# Designing a minibinder against a DUF7574 protein

The target is a DUF7574 domain-containing protein from an unclassified Akonivirus, possibly just one domain of it.

Target sequence: MDIKELLSEDLDWVEVIDVDLGGGYDWDEFHAWYSPSQRVFYYASDSGCSCNSFGMFFNTVSDFQVTTDRPTLMKAITEWFDQTYNKRPSELVEALHKINAFDVRKASETPDPRRYKNIVLYENE

Starting binder: GFSPEKIEMIREYLKNFIEMLRDHLEDLREAAEEGMSPEELAEEFINFLERNGGHFIDFLERLGQ

A model of the two together, with the target as the first chain:
Amino acid sequence: MDIKELLSEDLDWVEVIDVDLGGGYDWDEFHAWYSPSQRVFYYASDSGCSCNSFGMFFNTVSDFQVTTDRPTLMKAITEWFDQTYNKRPSELVEALHKINAFDVRKASETPDPRRYKNIVLYENE
Amino acid sequence: GFSPEKIEMIREYLKNFIEMLRDHLEDLREAAEEGMSPEELAEEFINFLERNGGHFIDFLERLGQ
């Protein structure tokens, strides 16, 4: 998702995860970003059908949830996952791994980090 | 009360819902041709309506906030 276009603002949010557990005619999405300048994670979840899309009710930065720490973000996606209709456990495991591995220092030190592939901004194991 | 802008959002949602319903009915027709029983077809249709009716109600509630 391009957060800059959604909010019509030049935000420095770098994507951390983008998970969609929808199936058939449904979508059920969890998104998280990191802001290097503010040193916080922003996240949001929503669900719907082919009739609408994620972001319809997200008009400003204040519509997003925010946290400074990964355990809170991991708890949030886990709670969202527990409520989803189409549970695919491998997608949750992958998302938790990406949150844990996301390199906030690398994101802060990278010129224009939104232009880089997510692989560049993750720790190698 | 809904503003003219919100009424237009509702109209667009319902237009998309009708398209989704048409697609689902076509899927049910194909399933019937492949041998799905009338009882299974009815259950699939009821499940579709329950899930997507819930989405529509949620949409209206959020729009009215």

All structures and binding outcomes here were predicted by computer rather than measured.

## The helices facing target Tyr25, Asp46 and Cys51

The first variant combined Asp23Glu and Arg62Lys. In the binder's first helix, Asp23 lay against target Tyr25 and hydrogen-bonded to it through the backbone. In the second helix, Arg62 formed a salt bridge with target Asp46 and touched Phe57. The modelled interaction was essentially unchanged, so the starting design remained the baseline, the best design so far. Both replacements kept their predecessors' charges and contacts, which probably explains the tolerance.

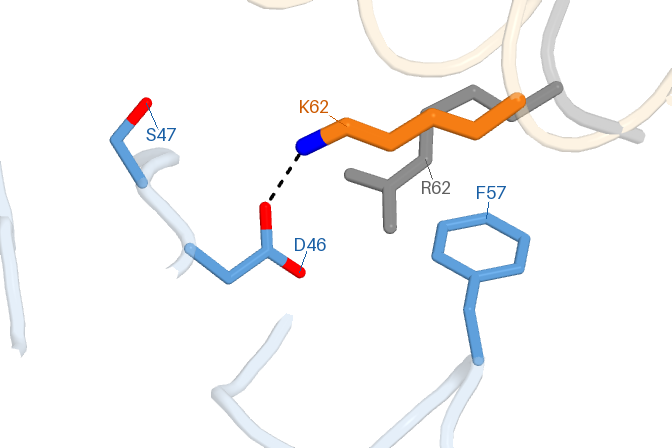
Binder Arg62Lys is shown near target Asp46, Ser47 and Phe57, with the old side chain gray, the new one orange and target residues blue. These views use one predicted model apiece and draw its polar contacts as dashes; the text follows the consensus of the predictions, so the two can differ.

Phe17Trp enlarged a first-helix ring that rested on target Cys51. The variant scored about level with the baseline and was not kept. Tryptophan reached the same cysteine, suggesting room for a larger ring but little to gain from it.

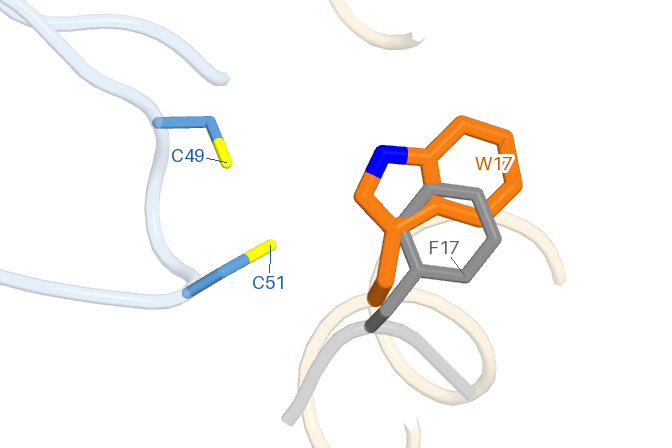
Binder Phe17Trp is shown beside target Cys49 and Cys51.

Next came Asn16Tyr with His55Ser. Binder Asn16 touched target Cys51 and hydrogen-bonded to its backbone, while His55 sat on target Gly48 and Cys49, hydrogen-bonding to Asp26 and the Gly48 backbone. The modelled interaction got much weaker, and the pair was dropped. No reliable binding arrangement emerged. Tyrosine may have crowded the target's loop, or serine may have been too small to cover its strand.

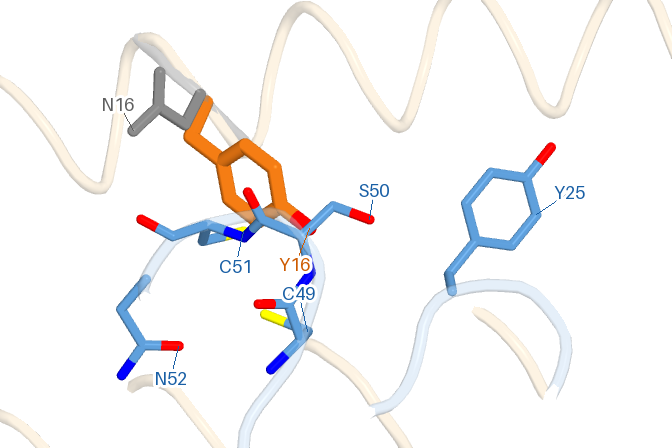
Binder Asn16Tyr is overlaid on the earlier design's pose, near target Tyr25, Cys49, Ser50, Cys51 and Asn52.

## The second helix along the target's strands

Asn52Glu altered a binder residue that only grazed target Asp26 and Cys49. This variant was superior by the score and became the baseline. The glutamate sat near Asp26, where like charges should repel. Elsewhere, binder Leu63 reached target Phe57, Met20 left target Ser50, and His55 lost its hydrogen bonds. Most of those shifts had also accompanied Phe17Trp, so the contacts do not explain the gain.

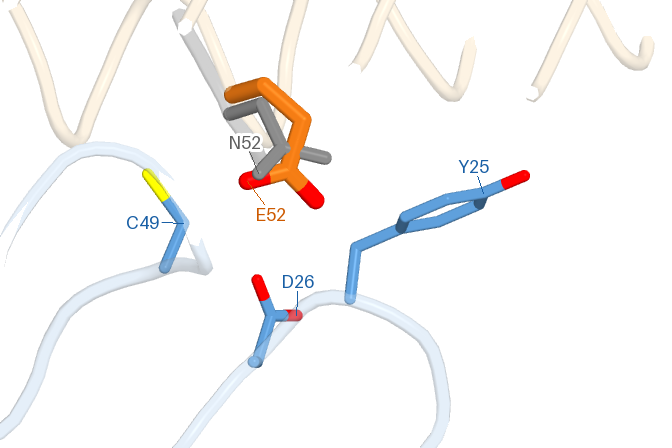
Binder Asn52Glu is shown with target Tyr25, Asp26 and Cys49.

His55Phe was paired with Phe56Leu. Binder His55 now simply lay on target Gly48 and Cys49, and Phe56 had no consistent target partner. The modelled interaction got stronger, and both substitutions were carried forward. Phe55 spread across target Asp26, Ser47, Gly48 and Cys49, while Leu56 stayed out of the interface. Glycine leaves the backbone exposed, offering a plausible seat for a flat, nonpolar ring, though an indirect contribution from Leu56 cannot be excluded.

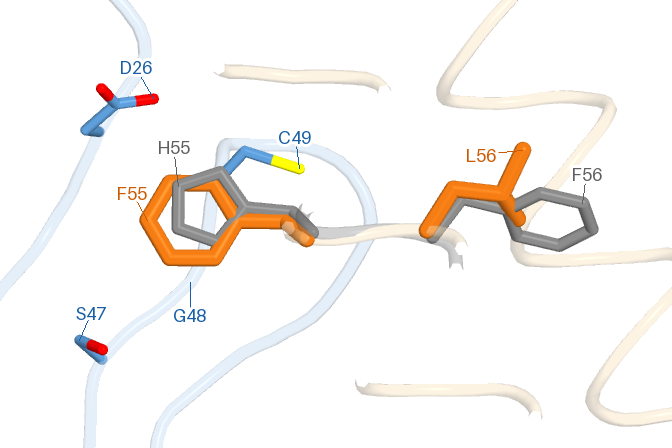
Binder His55Phe and Phe56Leu are shown with target Asp26, Ser47, Gly48 and Cys49.

Near the end of that helix, Leu63Arg replaced the leucine touching target Phe57. The result was far inferior by the score and was discarded. Arginine still met Phe57, so no lost contact accounts for the drop. A charged group may simply be a poor fit for this hydrophobic spot.

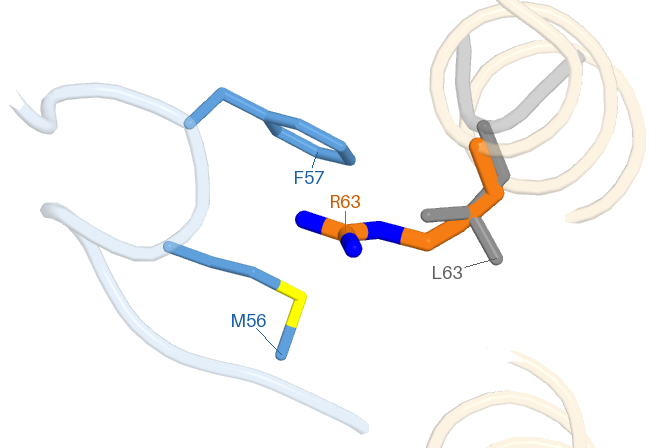
Binder Leu63Arg is shown beside target Met56 and Phe57.

Asp23Lys and Phe55Ala changed the binder residue lying against target Tyr25 and the ring covering Asp26 and Ser47 through Cys49. The modelled interaction weakened sharply, leaving the baseline in place. The binder could no longer be positioned with confidence. As with serine earlier, a small residue at 55 may have left the strand uncovered, but the charge reversal at 23 could also have mattered.

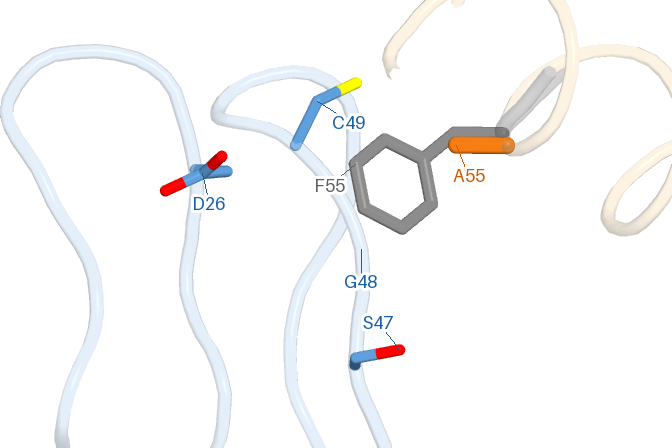
Binder Phe55Ala is shown with target Asp26, Ser47, Gly48 and Cys49.

Another variant joined Phe55His to Leu63Arg, changing that same ring and the leucine on target Phe57. It was rejected as far inferior by the score. Histidine covered target Ser47 through Cys49 but missed Asp26, and arginine again touched Phe57. Since Leu63Arg had caused a large drop alone, this said little about histidine.

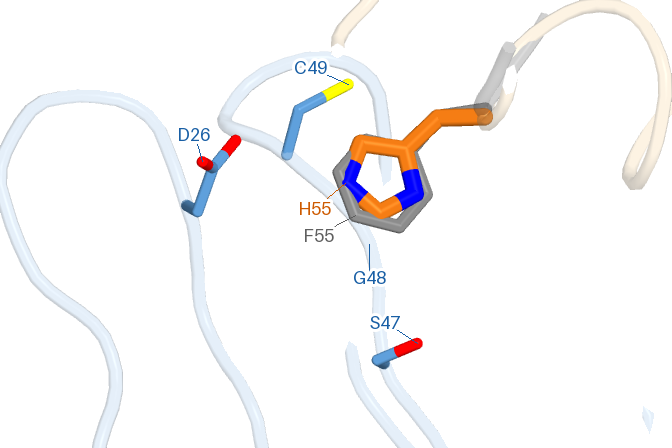
Binder Phe55His is shown against target Asp26, Ser47, Gly48 and Cys49.

## The first helix along the Cys51 loop

Met9Phe and Tyr13Phe were tested together. Binder Met9 had touched target Met56, and Tyr13 had rested on target Cys51 and Asn52. The modelled interaction got weaker, and neither was kept. Both phenylalanines retained those partners, and Phe13 added target Cys49, so the contacts leave the decline unexplained. Methionine's flexibility or tyrosine's hydroxyl may have been useful.

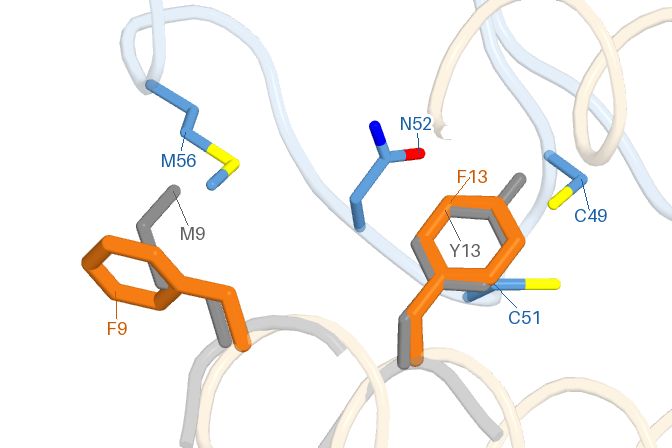
Binder Tyr13Phe and Met9Phe are shown with target Cys49, Cys51, Asn52 and Met56.

Asn16Val with Asp23Ile replaced the binder's hydrogen-bond partner for the target Cys51 backbone and its aspartate beside Tyr25. Being inferior by the score, the variant was set aside. Val16 touched target Ser50 and Cys51 without the hydrogen bond, Ile23 stayed on Tyr25, and binder Phe55 slipped off Cys49. The missing bond is one likely cost. Both new side chains also branch close to the backbone, which can be unfavorable in a helix.

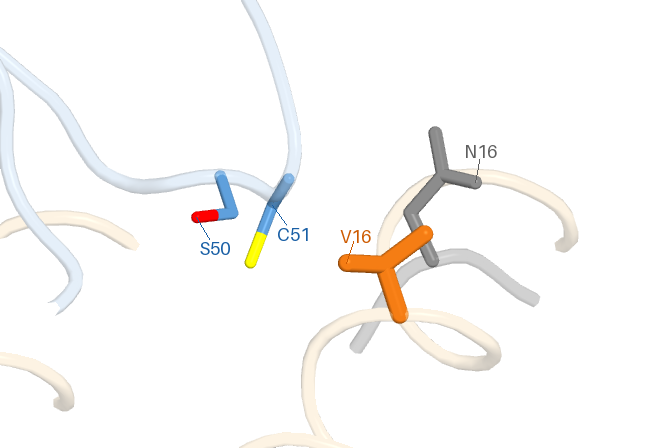
Binder Asn16Val is shown beside target Ser50 and Cys51.

## Around target Tyr25, Asp26 and Tyr85

Phe48Ile and Arg51Phe both lay in the binder's second helix, where Phe48 touched target Tyr25 and Arg51 formed a salt bridge with Asp26. The modelled interaction got stronger, making this the new baseline. Ile48 had no lasting target contact, while Phe51 settled against target Tyr85. Binder Tyr13 also reached Cys49, although Met20 left Cys51 and His24 lost its backbone hydrogen bond to Tyr25. Packing between aromatic rings may have outweighed the salt bridge, but neither substitution was tested alone.

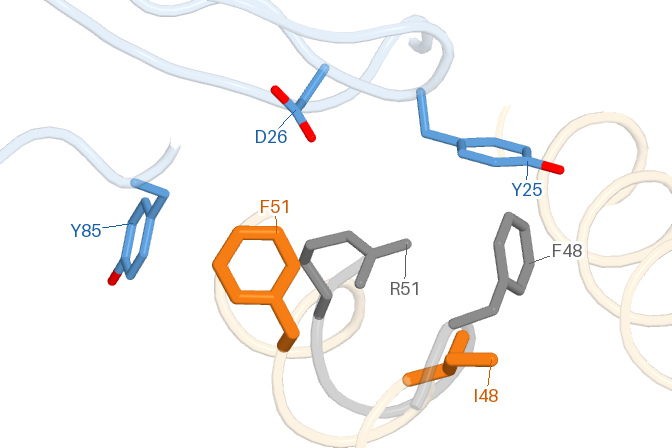
Binder Arg51Phe and Phe48Ile are shown with target Tyr25, Asp26 and Tyr85.

Phe17Tyr and Asp27Tyr put tyrosines in place of the binder's ring on target Cys51 and an aspartate hydrogen-bonded to Tyr25. By the score, the variant was far inferior, and the baseline stood. Tyr17 still touched Cys51, but Tyr27 found no stable partner. Given that position 17 had tolerated tryptophan, the lost hydrogen bond is the likelier cause, though the added hydroxyl at 17 could have contributed.

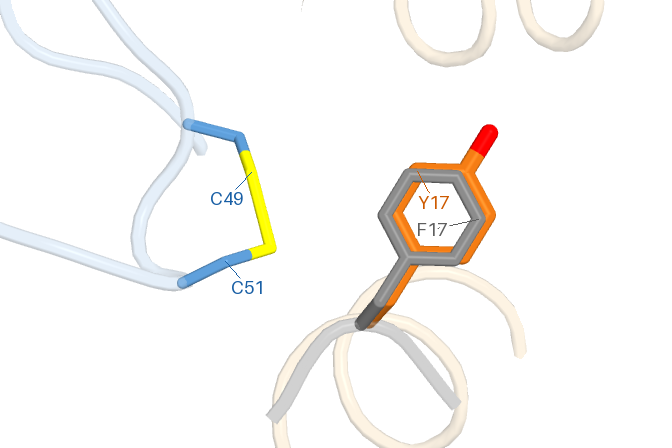
Binder Phe17Tyr is shown near target Cys49 and Cys51.

## Across the interface, from Tyr25 to Phe57

Asp27Ser with Arg62Gln changed the binder residues that hydrogen-bonded to target Tyr25 and paired with Asp46. The modelled interaction became much weaker, so both were dropped. Ser27 only brushed Tyr25, Gln62 kept target Phe57 but had no salt bridge, and binder Tyr13 lost Cys49. Either missing polar link could have been responsible.

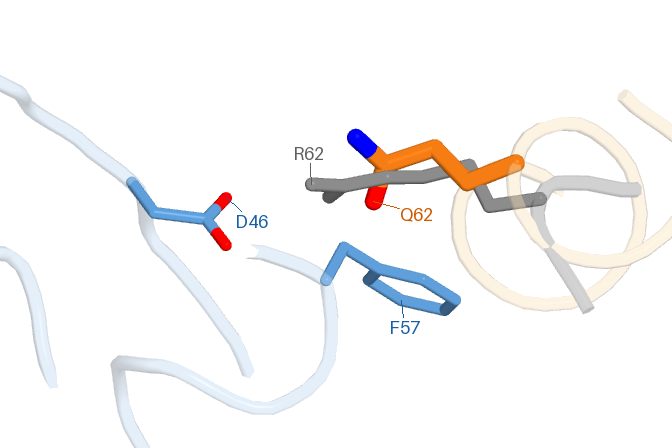
Binder Arg62Gln is shown with target Asp46 and Phe57.

Phe51Ile and Phe59Tyr altered the binder's ring on target Tyr85 and another on target Met56 and Phe57. This combination proved inferior by the score and was not adopted. Ile51 lost Tyr85 and scarcely reached Asp26, whereas Tyr59 kept the old partners. That fits a need for an aromatic ring at 51, although a hydroxyl at 59 might also be unwelcome in nonpolar surroundings.

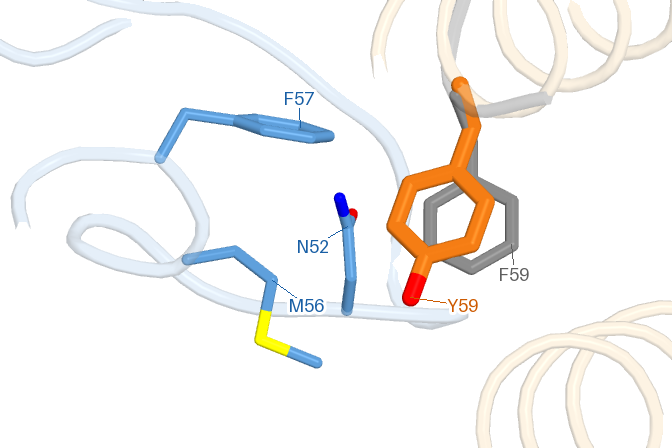
Binder Phe59Tyr is shown near target Asn52, Met56 and Phe57.

Arg62Tyr, on its own, replaced the binder arginine that paired with target Asp46 and leaned on Phe57. A steep fall in the modelled interaction ruled it out. The prediction gave no dependable placement for the binder. Since lysine had been tolerated here and glutamine had appeared in a much weaker predicted binder, positive charge seems to be what this position needs.

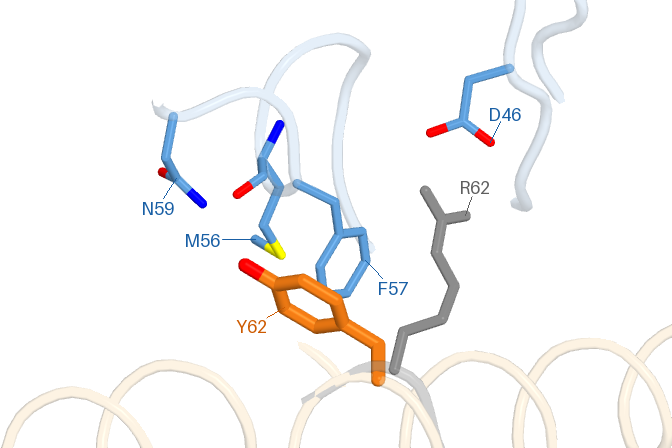
Binder Arg62Tyr is overlaid on the earlier design's pose, near target Asp46, Met56, Phe57 and Asn59.

Tyr13Leu and Phe17Leu exchanged binder rings for leucines. Tyr13 had covered target Cys49, Cys51 and Asn52, and Phe17 had touched Cys51. The modelled interaction got far weaker, and the baseline was retained. With no trustworthy complex to inspect, one can only infer that at least one broad ring is needed against this loop.

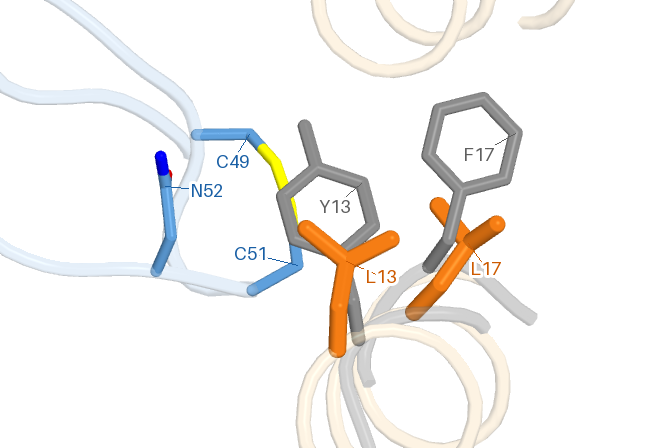
Binder Tyr13Leu and Phe17Leu are shown with target Cys49, Cys51 and Asn52.

## What this target wants

The best design carried Phe48Ile, Arg51Phe, Asn52Glu, His55Phe and Phe56Leu, all in the second helix. It was far superior to the start by the score, with a confidently predicted interface.

Best binder: GFSPEKIEMIREYLKNFIEMLRDHLEDLREAAEEGMSPEELAEEFINILEFEGGFLIDFLERLGQ

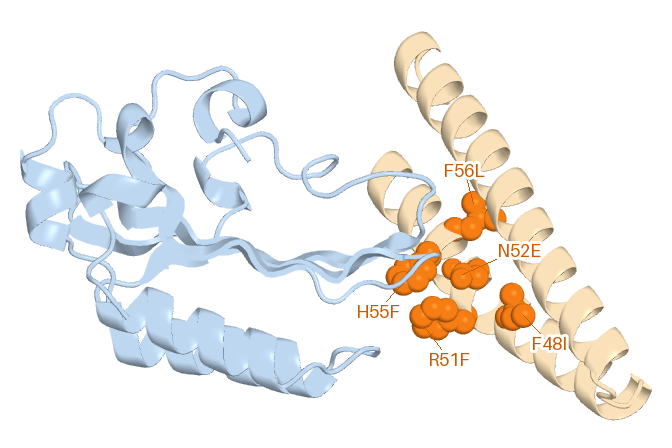
The whole final complex shows the target in pale blue and the binder in pale orange, with side chains that differ from the start as orange spheres.

The predictions favor aromatic and nonpolar packing, anchored by a few polar links. On the binder's second helix, they favor Phe51 against target Tyr85, Phe55 over the Gly48 strand, and Phe59 and Leu63 at target Phe57. Position 62 appears to need a positive charge, arginine or lysine, for target Asp46. Glutamate at 52 helped for reasons that remain unclear.

On the first helix, they favor keeping Met9 at target Met56, rings at 13 and 17 against the Cys51 loop, and Asn16 bonded to that loop's backbone. Binder Met20, Asp23 and His24 surround target Tyr25, with Asp27 supplying a hydrogen bond.

The clearest things to avoid are arginine at binder position 63 and tyrosine at 62, each costly on its own in the predictions. With less certainty, because the substitutions came in pairs, the predictions also argue against small residues at 55, leucines at both 13 and 17, and giving up the hydrogen bonds from Asn16 or Asp27.